User: The target is a type II toxin-antitoxin system RelE/ParE family toxin from Flavobacteriaceae: MGFKVLMLREAVVELHVAECYFASKNLSREFLNDFARQLQFLKTTPYSFQVRYRGIRTLNFEQFNYSIHYKVDEEEVVIYRILNQRQNF

The starting nanobody is: EVQLLESGGGLVQAGDSLRLSCAASGRTSSILIMGWFRQAPGKEREFVAAINRSGGSTYYADSVKGRFTISRDNAKNTVYLQMNSLKPEDTAIYYCAASDVEFSGGDEFSYLYNYWGQGTQVTVSS

In silico complex, binder last:
Amino acid sequence: MGFKVLMLREAVVELHVAECYFASKNLSREFLNDFARQLQFLKTTPYSFQVRYRGIRTLNFEQFNYSIHYKVDEEEVVIYRILNQRQNF
Amino acid sequence: EVQLLESGGGLVQAGDSLRLSCAASGRTSSILIMGWFRQAPGKEREFVAAINRSGGSTYYADSVKGRFTISRDNAKNTVYLQMNSLKPEDTAIYYCAASDVEFSGGDEFSYLYNYWGQGTQVTVSS
């Protein structure tokens, strides 16, 4: 039917920090809308995105240089990190 | 898709108790966290309490700890907020909120909740 999504504490903090940064630029709504679109893919088609290491997959934001780092276990998606794409290397 | 309907608000005296209810309908199986926020006139919306589905874990704002209790009845898809020892400062519109994502920490961040009710007024006179 769909995948249950859990955001771990580190990812929640990282999203909040990014949200605060974009709020200072009047872009918080656009940033959070982008996150919501990516989250919808994780709820429906989480296997569609590239595996990077040890089963960890990444899903890029559409309009912002951020990526969601996550793992899929059975019918559950666990979001570990939400990072600026340049920090991914 | 998910609708939230608050009830139980009203006018009470300081020191009184009041119980709010939030009934969820629609795709309720997708709801993983429910909570309450409140907004006084001219002030920012603030977090009150939240309860997750899977663990029954509860979280409270410091301003209501020890006075308010959040609980849920999964059979009715309903969350309750028992408000005891009410103060004039508790006067606000109380909003039920829900999320279809579980999160570890950050319960106070309203942008993590994607379903919202229309609110119920609580007025506490001195």

Where do they meet?

Advisor: The nanobody's CDR3 loop lies along a target strand, around Val5 to Met7, and against helices carrying Val12, Leu15, His16, Glu19, Leu32, Leu39 and Lys43. Numbering is sequential along each chain, not by an antibody scheme. All structures and binding effects here are computed and would need experimental confirmation.

Every swap is in the nanobody. Each mutant is built on and compared with the reference, the best design so far.

User: In CDR3, Phe103 grazes the target's Leu6, Met7 and Val12, while Phe109 packs against its Val12 and His16. Is binding preserved with phenylalanine 103 to leucine plus phenylalanine 109 to aspartate?

Advisor: No, predicted binding falls sharply, and no reliable pose emerges. A carboxylate probably suits Val12 poorly, though either swap could be responsible.

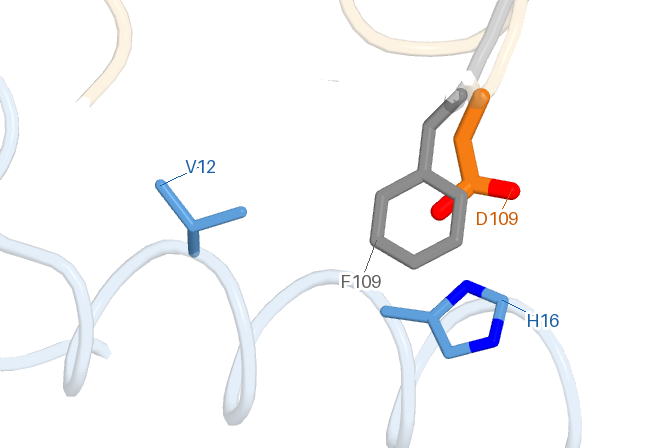
Phenylalanine 109 to aspartate beside the target's Val12 and His16, with the old side chain gray, the new one orange and target residues blue. Here and below, any dashes link polar atoms that lie close in one sampled model; the text goes by what most predictions agree on, which may be fewer bonds.

User: Asn114 in CDR3 just brushes the target's Lys43. Is asparagine 114 to leucine a gain-of-affinity swap?

Advisor: No, it greatly reduces predicted affinity. Leucine makes no lasting target contact. So small a change in contacts doesn't explain the loss; perhaps asparagine supports the loop's shape.

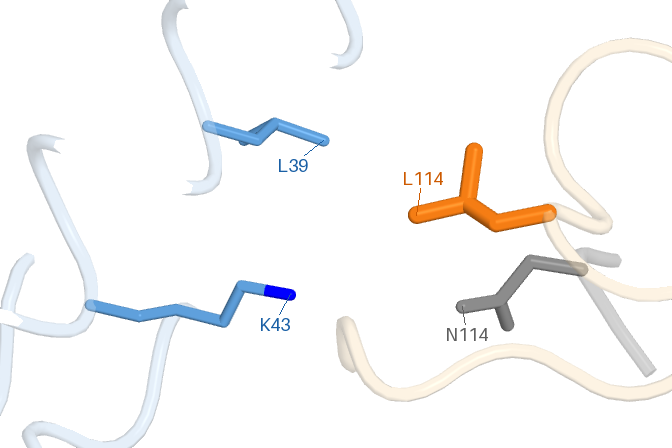
Asparagine 114 to leucine, with the target's Leu39 and Lys43.

User: Ser104 in CDR3 makes a backbone hydrogen bond with the target's Met7 and rests on its Leu8 and Arg9. Does serine 104 to arginine leave binding better or worse?

Advisor: Better, as modelled, so this becomes the reference. Arg104 keeps those contacts and also reaches the target's Leu6. Its long aliphatic stem probably covers more of the strand, despite the target's positive Arg9 nearby.

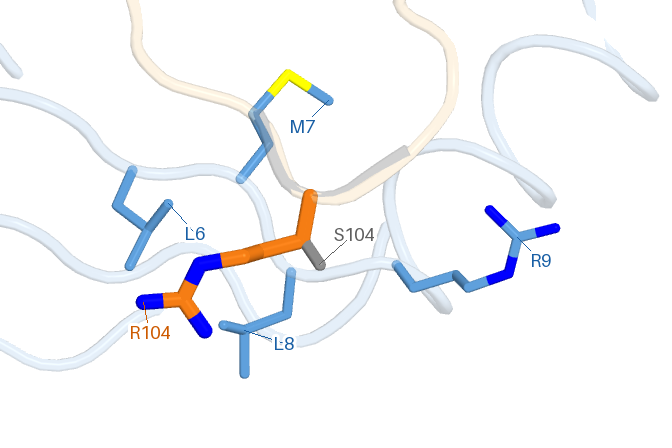
Serine 104 to arginine, with the target's Leu6, Met7, Leu8 and Arg9.

User: Back to Phe109, on the target's Val12 and His16. How does phenylalanine 109 to threonine change binding?

Advisor: It erodes predicted binding. Threonine has no persistent contact, and the nanobody's Tyr111 loses its hydrogen bond to the target's His16. A large ring at 109 seems to both cover this helix and steady its neighbor.

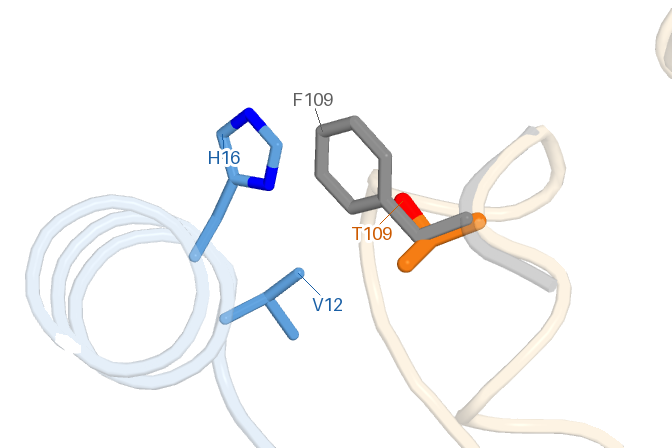
Phenylalanine 109 to threonine, with the target's Val12 and His16.

User: In CDR3, Asp100 forms a salt bridge with the target's Lys43, and Val101 nestles against its Val5, Met7 and Leu39. Evaluate aspartate 100 to glutamate with valine 101 to arginine.

Advisor: Computed affinity decreases steeply, with no dependable pose. Arginine would bring a charge into a hydrophobic patch, and the longer glutamate might misalign the salt bridge. Their effects can't be separated.

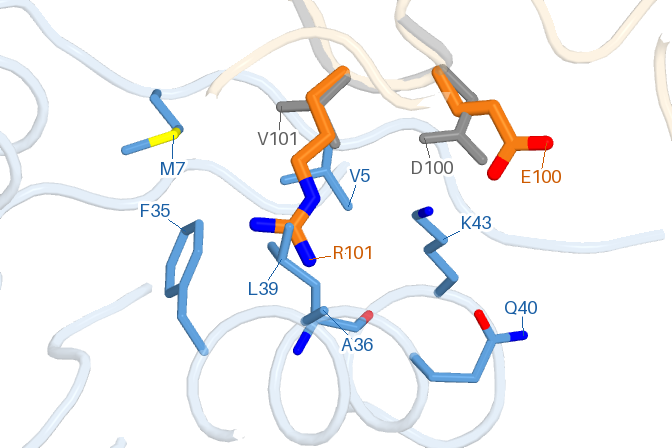
Valine 101 to arginine and aspartate 100 to glutamate, overlaid on the reference pose near the target's Val5, Met7, Leu39 and Lys43.

User: Tyr111 in CDR3 lies against the target's Leu15, Glu19 and Leu32 and hydrogen-bonds to its His16. Phe103 only skims the target, as does Gly106 at Arg9 and Val12. Is binding preserved with phenylalanine 103 to valine, glycine 106 to alanine and tyrosine 111 to glutamate?

Advisor: No, it's predicted to be much weaker, and the pose shifts. Val103 meets the target's Met7, Ala106 grazes its Leu15 and His16, and Glu111 moves to its Arg29, Leu32 and Asn33. The nanobody's Gly105 and Phe109 gain helix contacts, but its Glu102 loses a backbone hydrogen bond to the target's Val5. The new contacts apparently can't make up for loosening the strand pairing.

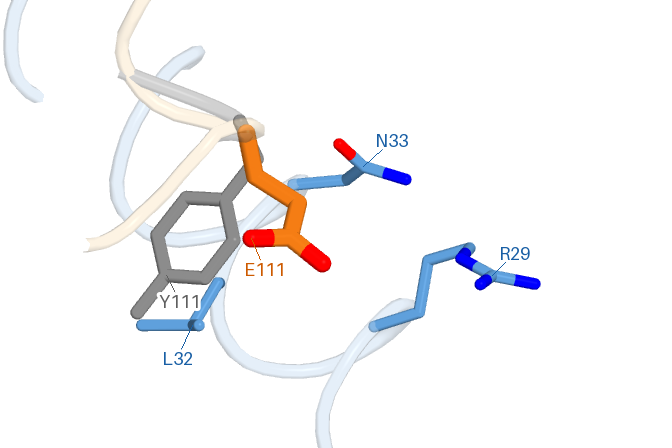
Tyrosine 111 to glutamate, with the reference overlaid on the mutant's pose beside the target's Arg29, Leu32 and Asn33.

User: Tyr111 has both ring packing and that hydrogen bond to the target's His16. Is tyrosine 111 to tryptophan a gain-of-affinity swap?

Advisor: No, expected affinity drops heavily. Tryptophan touches the target's Leu15, His16 and Leu32, but the hydrogen bond and the Glu19 contact disappear. The site seems to need tyrosine's shape and hydroxyl more than extra aromatic bulk.

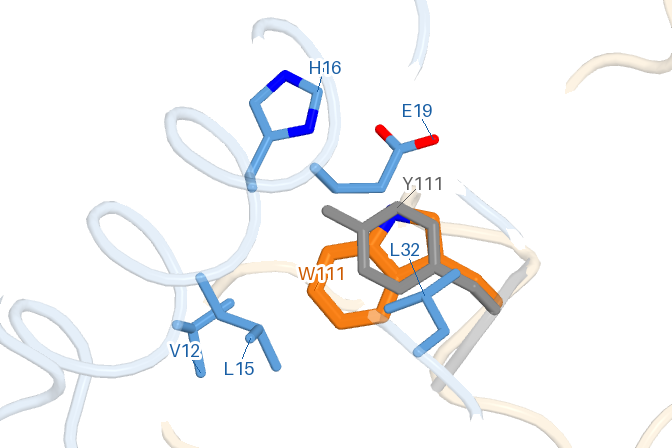
Tyrosine 111 to tryptophan, with the target's Val12, Leu15, His16, Glu19 and Leu32.

User: Asp100 pairs with the target's Lys43. Tell me whether aspartate 100 to glycine leaves the nanobody binding the target better or worse than the reference.

Advisor: Far worse, by prediction. Glycine hardly reaches Lys43, and the salt bridge is gone. This lone swap suggests the charge pair matters, though glycine may also make the loop floppier.

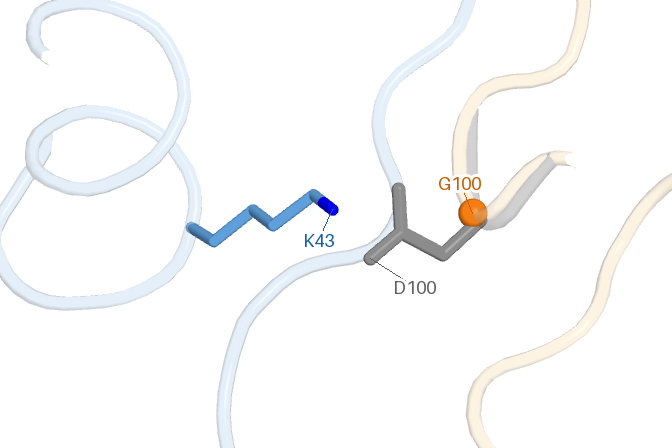
Aspartate 100 to glycine, with the target's Lys43.

User: Ser54 in CDR2 has no stable target contact, and Phe109 covers the target's Val12 and His16. What do serine 54 to arginine and phenylalanine 109 to tyrosine do to binding?

Advisor: They boost predicted binding, and both join the reference. Arg54 forms a salt bridge with the target's Glu76, while Tyr109 retains the ring's contacts. The added charge pair is a plausible cause, but neither swap is tested alone.

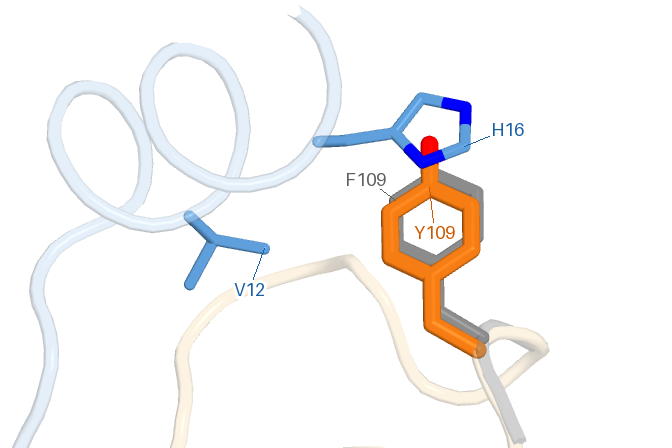
Phenylalanine 109 to tyrosine, with the target's Val12 and His16.

User: Val101 sits on the target's Val5, Met7 and Leu39. Glu102 makes backbone hydrogen bonds with its Val5 and Met7, packs on its Leu6 and lies near its like-charged Glu76. Evaluate valine 101 to phenylalanine with glutamate 102 to phenylalanine.

Advisor: Modelled affinity decreases. Both rings keep the earlier packing, the backbone bonds survive and the like-charge pairing goes, so the contacts don't explain it. Two bulky rings may crowd the strand.

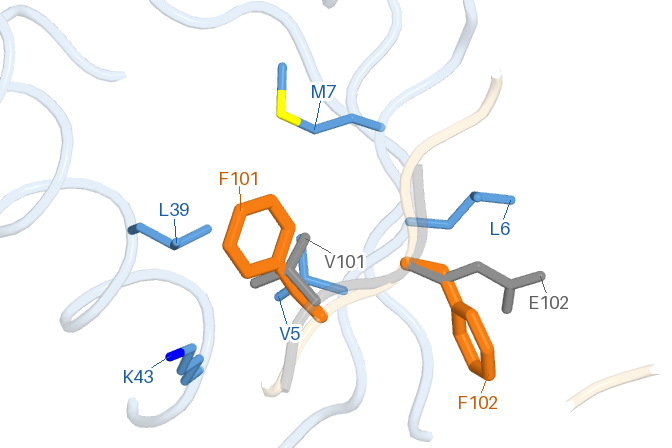
Valine 101 to phenylalanine and glutamate 102 to phenylalanine, with the target's Val5, Leu6, Met7, Leu39 and Lys43.

User: Glu102 pairs with the target's strand, Gly105 in CDR3 skims its Val12, and Tyr111 bonds to its His16. Does binding survive glutamate 102 to isoleucine, glycine 105 to tyrosine and tyrosine 111 to histidine?

Advisor: No, predicted binding is greatly reduced, and no convincing pose is found. Added bulk at 105 or a smaller ring at 111 could disturb the loop's fit, but no single swap can be blamed.

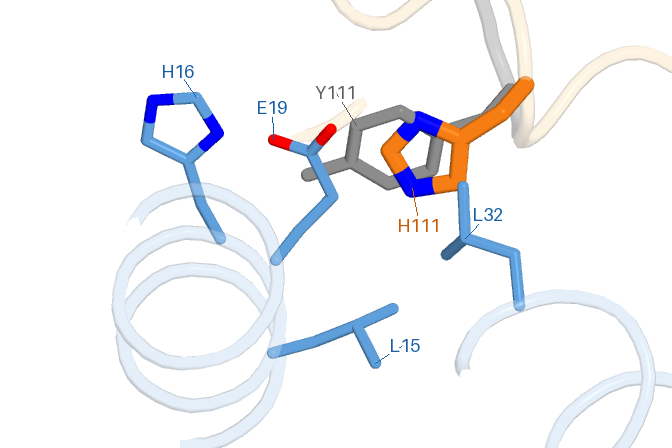
Tyrosine 111 to histidine, overlaid on the reference pose with the target's Leu15, His16, Glu19 and Leu32.

User: Arg54 bridges to the target's Glu76, Val101 fills the patch around its Met7, and Arg104 lies along its Leu6 to Arg9. Do arginine 54 to lysine, valine 101 to tyrosine and arginine 104 to isoleucine gain affinity?

Advisor: No, they reduce computed affinity. Ile104 keeps arginine's contacts, but Lys54 forms no salt bridge, and Tyr101 holds the target's Val5 and Leu39 while losing Met7. Either loss may contribute, and positive charge alone seems not to secure the bridge.

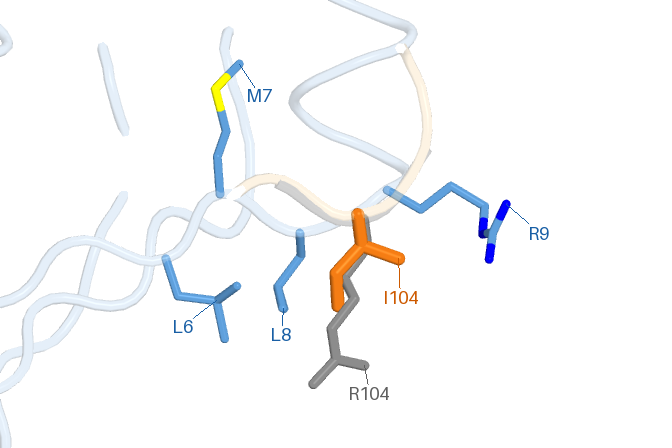
Arginine 104 to isoleucine, with the target's Leu6, Met7, Leu8 and Arg9.

User: Phe103 makes only glancing contact with the target's Leu6, Met7 and Val12. Is binding better or worse with phenylalanine 103 to serine?

Advisor: Much worse, in the prediction. Serine grazes the same residues, yet the nanobody's Arg54 loses the target's Glu76, and its Val101 loses the target's Met7. The ring probably braces the binding loops, so light contact doesn't make a residue dispensable.

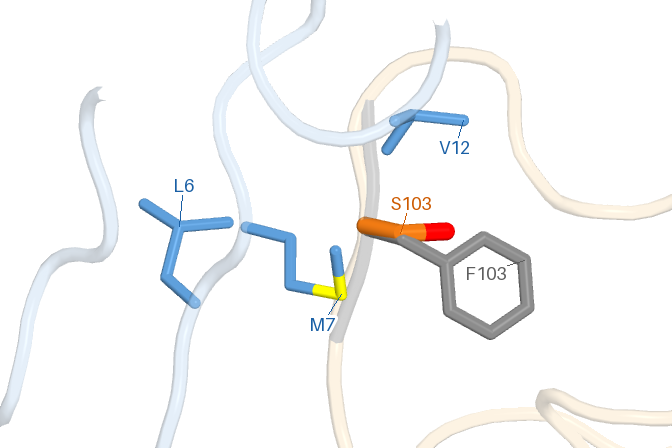
Phenylalanine 103 to serine, with the target's Leu6, Met7 and Val12.

User: Glu102 runs along the target's strand near Glu76, and Gly105 brushes its Val12. How do glutamate 102 to asparagine and glycine 105 to arginine change binding?

Advisor: They severely erode modelled binding. Asn102 retains the strand contacts, but Arg105 presses against the target's Arg9, where repulsion is likely. The nanobody's Arg54 also loses its salt bridge.

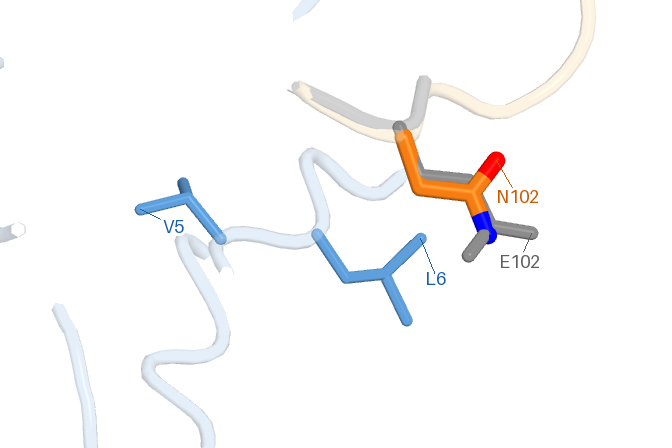
Glutamate 102 to asparagine, with the target's Val5 and Leu6.

User: Ser29 in CDR1 lightly touches the target's Lys4, while Glu102 and Gly105 sit as before. Evaluate serine 29 to asparagine, glutamate 102 to lysine and glycine 105 to histidine.

Advisor: Predicted affinity decreases greatly. Asn29 makes no regular contact, and Lys102 keeps the backbone bonds without bridging to the target's Glu76. His105 packs on the target's Arg9, which the nanobody's Arg104 no longer does, and the Arg54 bridge goes again. A side chain at 105 may displace its neighbors, though every such mutant also changes 102.

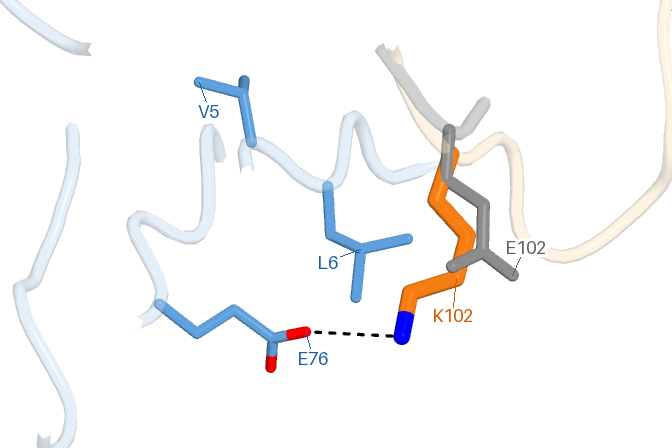
Glutamate 102 to lysine, with the target's Val5, Leu6 and Glu76.

User: Arg54, Val101 and Tyr111 hold the target at Glu76, Met7 and His16 respectively. Is binding preserved with arginine 54 to valine, valine 101 to glutamine and tyrosine 111 to phenylalanine?

Advisor: No, it's expected to be far weaker, with no trustworthy pose. The swaps remove a charge, put a polar group at a hydrophobic patch and delete a hydrogen-bonding hydroxyl. Any of these could contribute.

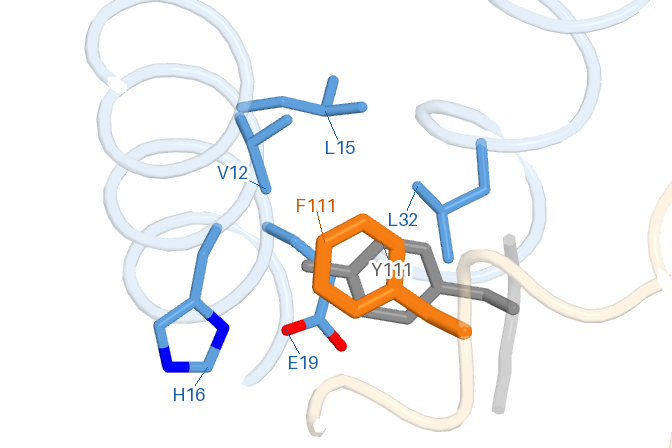
Tyrosine 111 to phenylalanine, with the target's Val12, Leu15, His16, Glu19 and Leu32.

User: Asp100 bridges to the target's Lys43, and Leu112 in CDR3 grazes its Met7, Val12 and Leu15. Do aspartate 100 to leucine and leucine 112 to glycine gain affinity?

Advisor: No, computed affinity falls a long way, and the pose is uncertain. Leucine can't pair with lysine's charge, and glycine at 112 may leave a gap beside those hydrophobic residues.

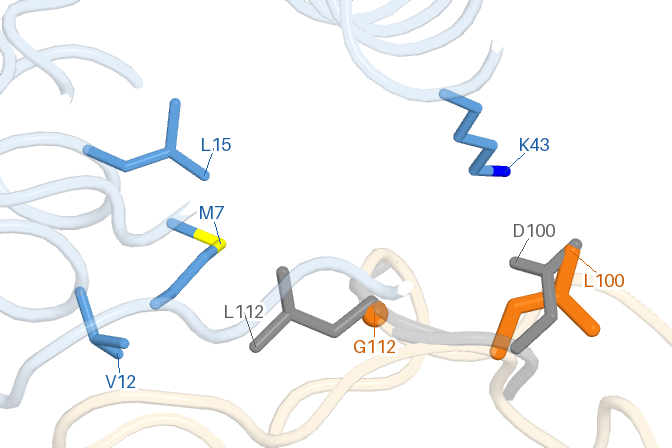
Aspartate 100 to leucine and leucine 112 to glycine, overlaid on the reference pose with the target's Met7, Val12, Leu15 and Lys43.

User: Asp100 and Tyr111 make polar bonds to the target's Lys43 and His16. Is binding better or worse with aspartate 100 to serine plus tyrosine 111 to histidine?

Advisor: Far worse, as modelled. Ser100 hydrogen-bonds to Lys43, probably a weak substitute for a salt bridge. His111 keeps the target's Glu19 and Leu32 but loses Leu15 and His16, and the nanobody's Arg104 slips off the target's Arg9.

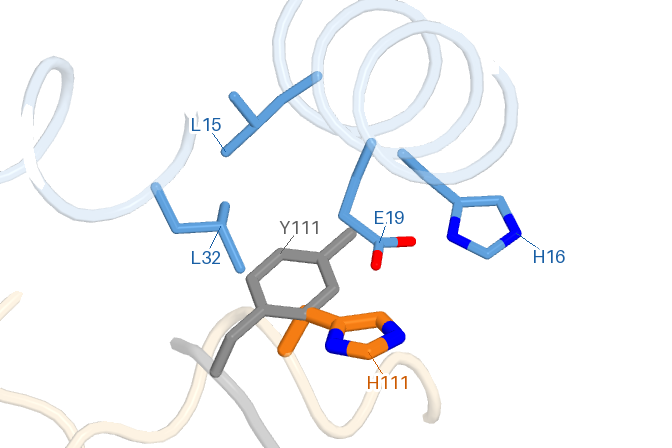
Tyrosine 111 to histidine, with the target's Leu15, His16, Glu19 and Leu32.

User: Arg53 and Gly55 in CDR2 and Asp107 in CDR3 have no consistent target contact. How do arginine 53 to tryptophan, glycine 55 to aspartate and aspartate 107 to phenylalanine change binding?

Advisor: They boost predicted binding, and all three enter the reference. None of the new residues stays in touch with the target, so contacts don't explain the gain. They might act through loop shape, but their separate effects are unknown.

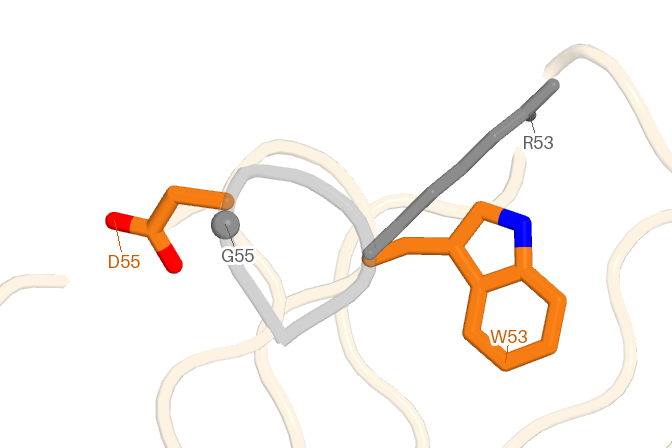
Arginine 53 to tryptophan and glycine 55 to aspartate, with no target residue close enough to draw.

User: Which design is best overall?

Advisor: That last mutant, carrying Trp53, Arg54, Asp55, Arg104, Phe107 and Tyr109. It has a confidently modelled interface and is predicted to bind far better than the starting nanobody: EVQLLESGGGLVQAGDSLRLSCAASGRTSSILIMGWFRQAPGKEREFVAAINWRDGSTYYADSVKGRFTISRDNAKNTVYLQMNSLKPEDTAIYYCAASDVEFRGGFEYSYLYNYWGQGTQVTVSS

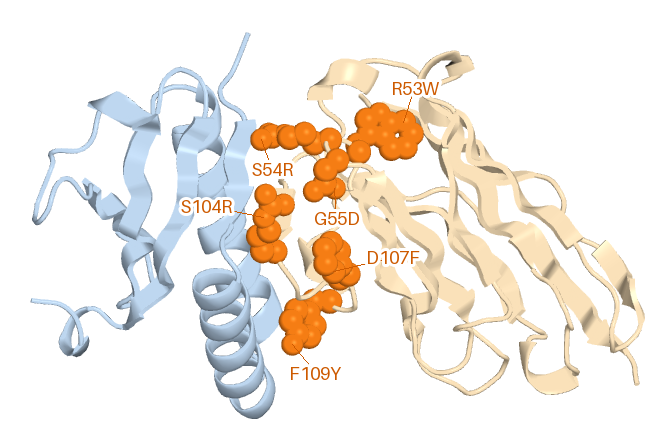
The final complex, with the target pale blue, the nanobody pale orange and side chains that differ from the start as orange spheres.

User: What does this target want from a binder?

Advisor: The predictions favor a CDR3 whose backbone pairs with the target's Val5 and Met7 through positions 102 and 104, with a compact hydrophobic valine at 101 and arginine lying along the strand at 104. On the helical face, they favor an aromatic ring at 109 over the target's Val12 and His16, and tyrosine specifically at 111, hydrogen-bonded to His16. Salt bridges complete the interface, from the nanobody's Asp100 to the target's Lys43 and, with less direct evidence, from its Arg54 to the target's Glu76.

They argue against removing the charge at 100, shrinking 109, or replacing Tyr111, Phe103 or Asn114, although the last two scarcely touch the target. Bulky or polar residues at 101, replacements for Glu102 and side chains at 105 also look unfavorable, but those appear only in combined swaps.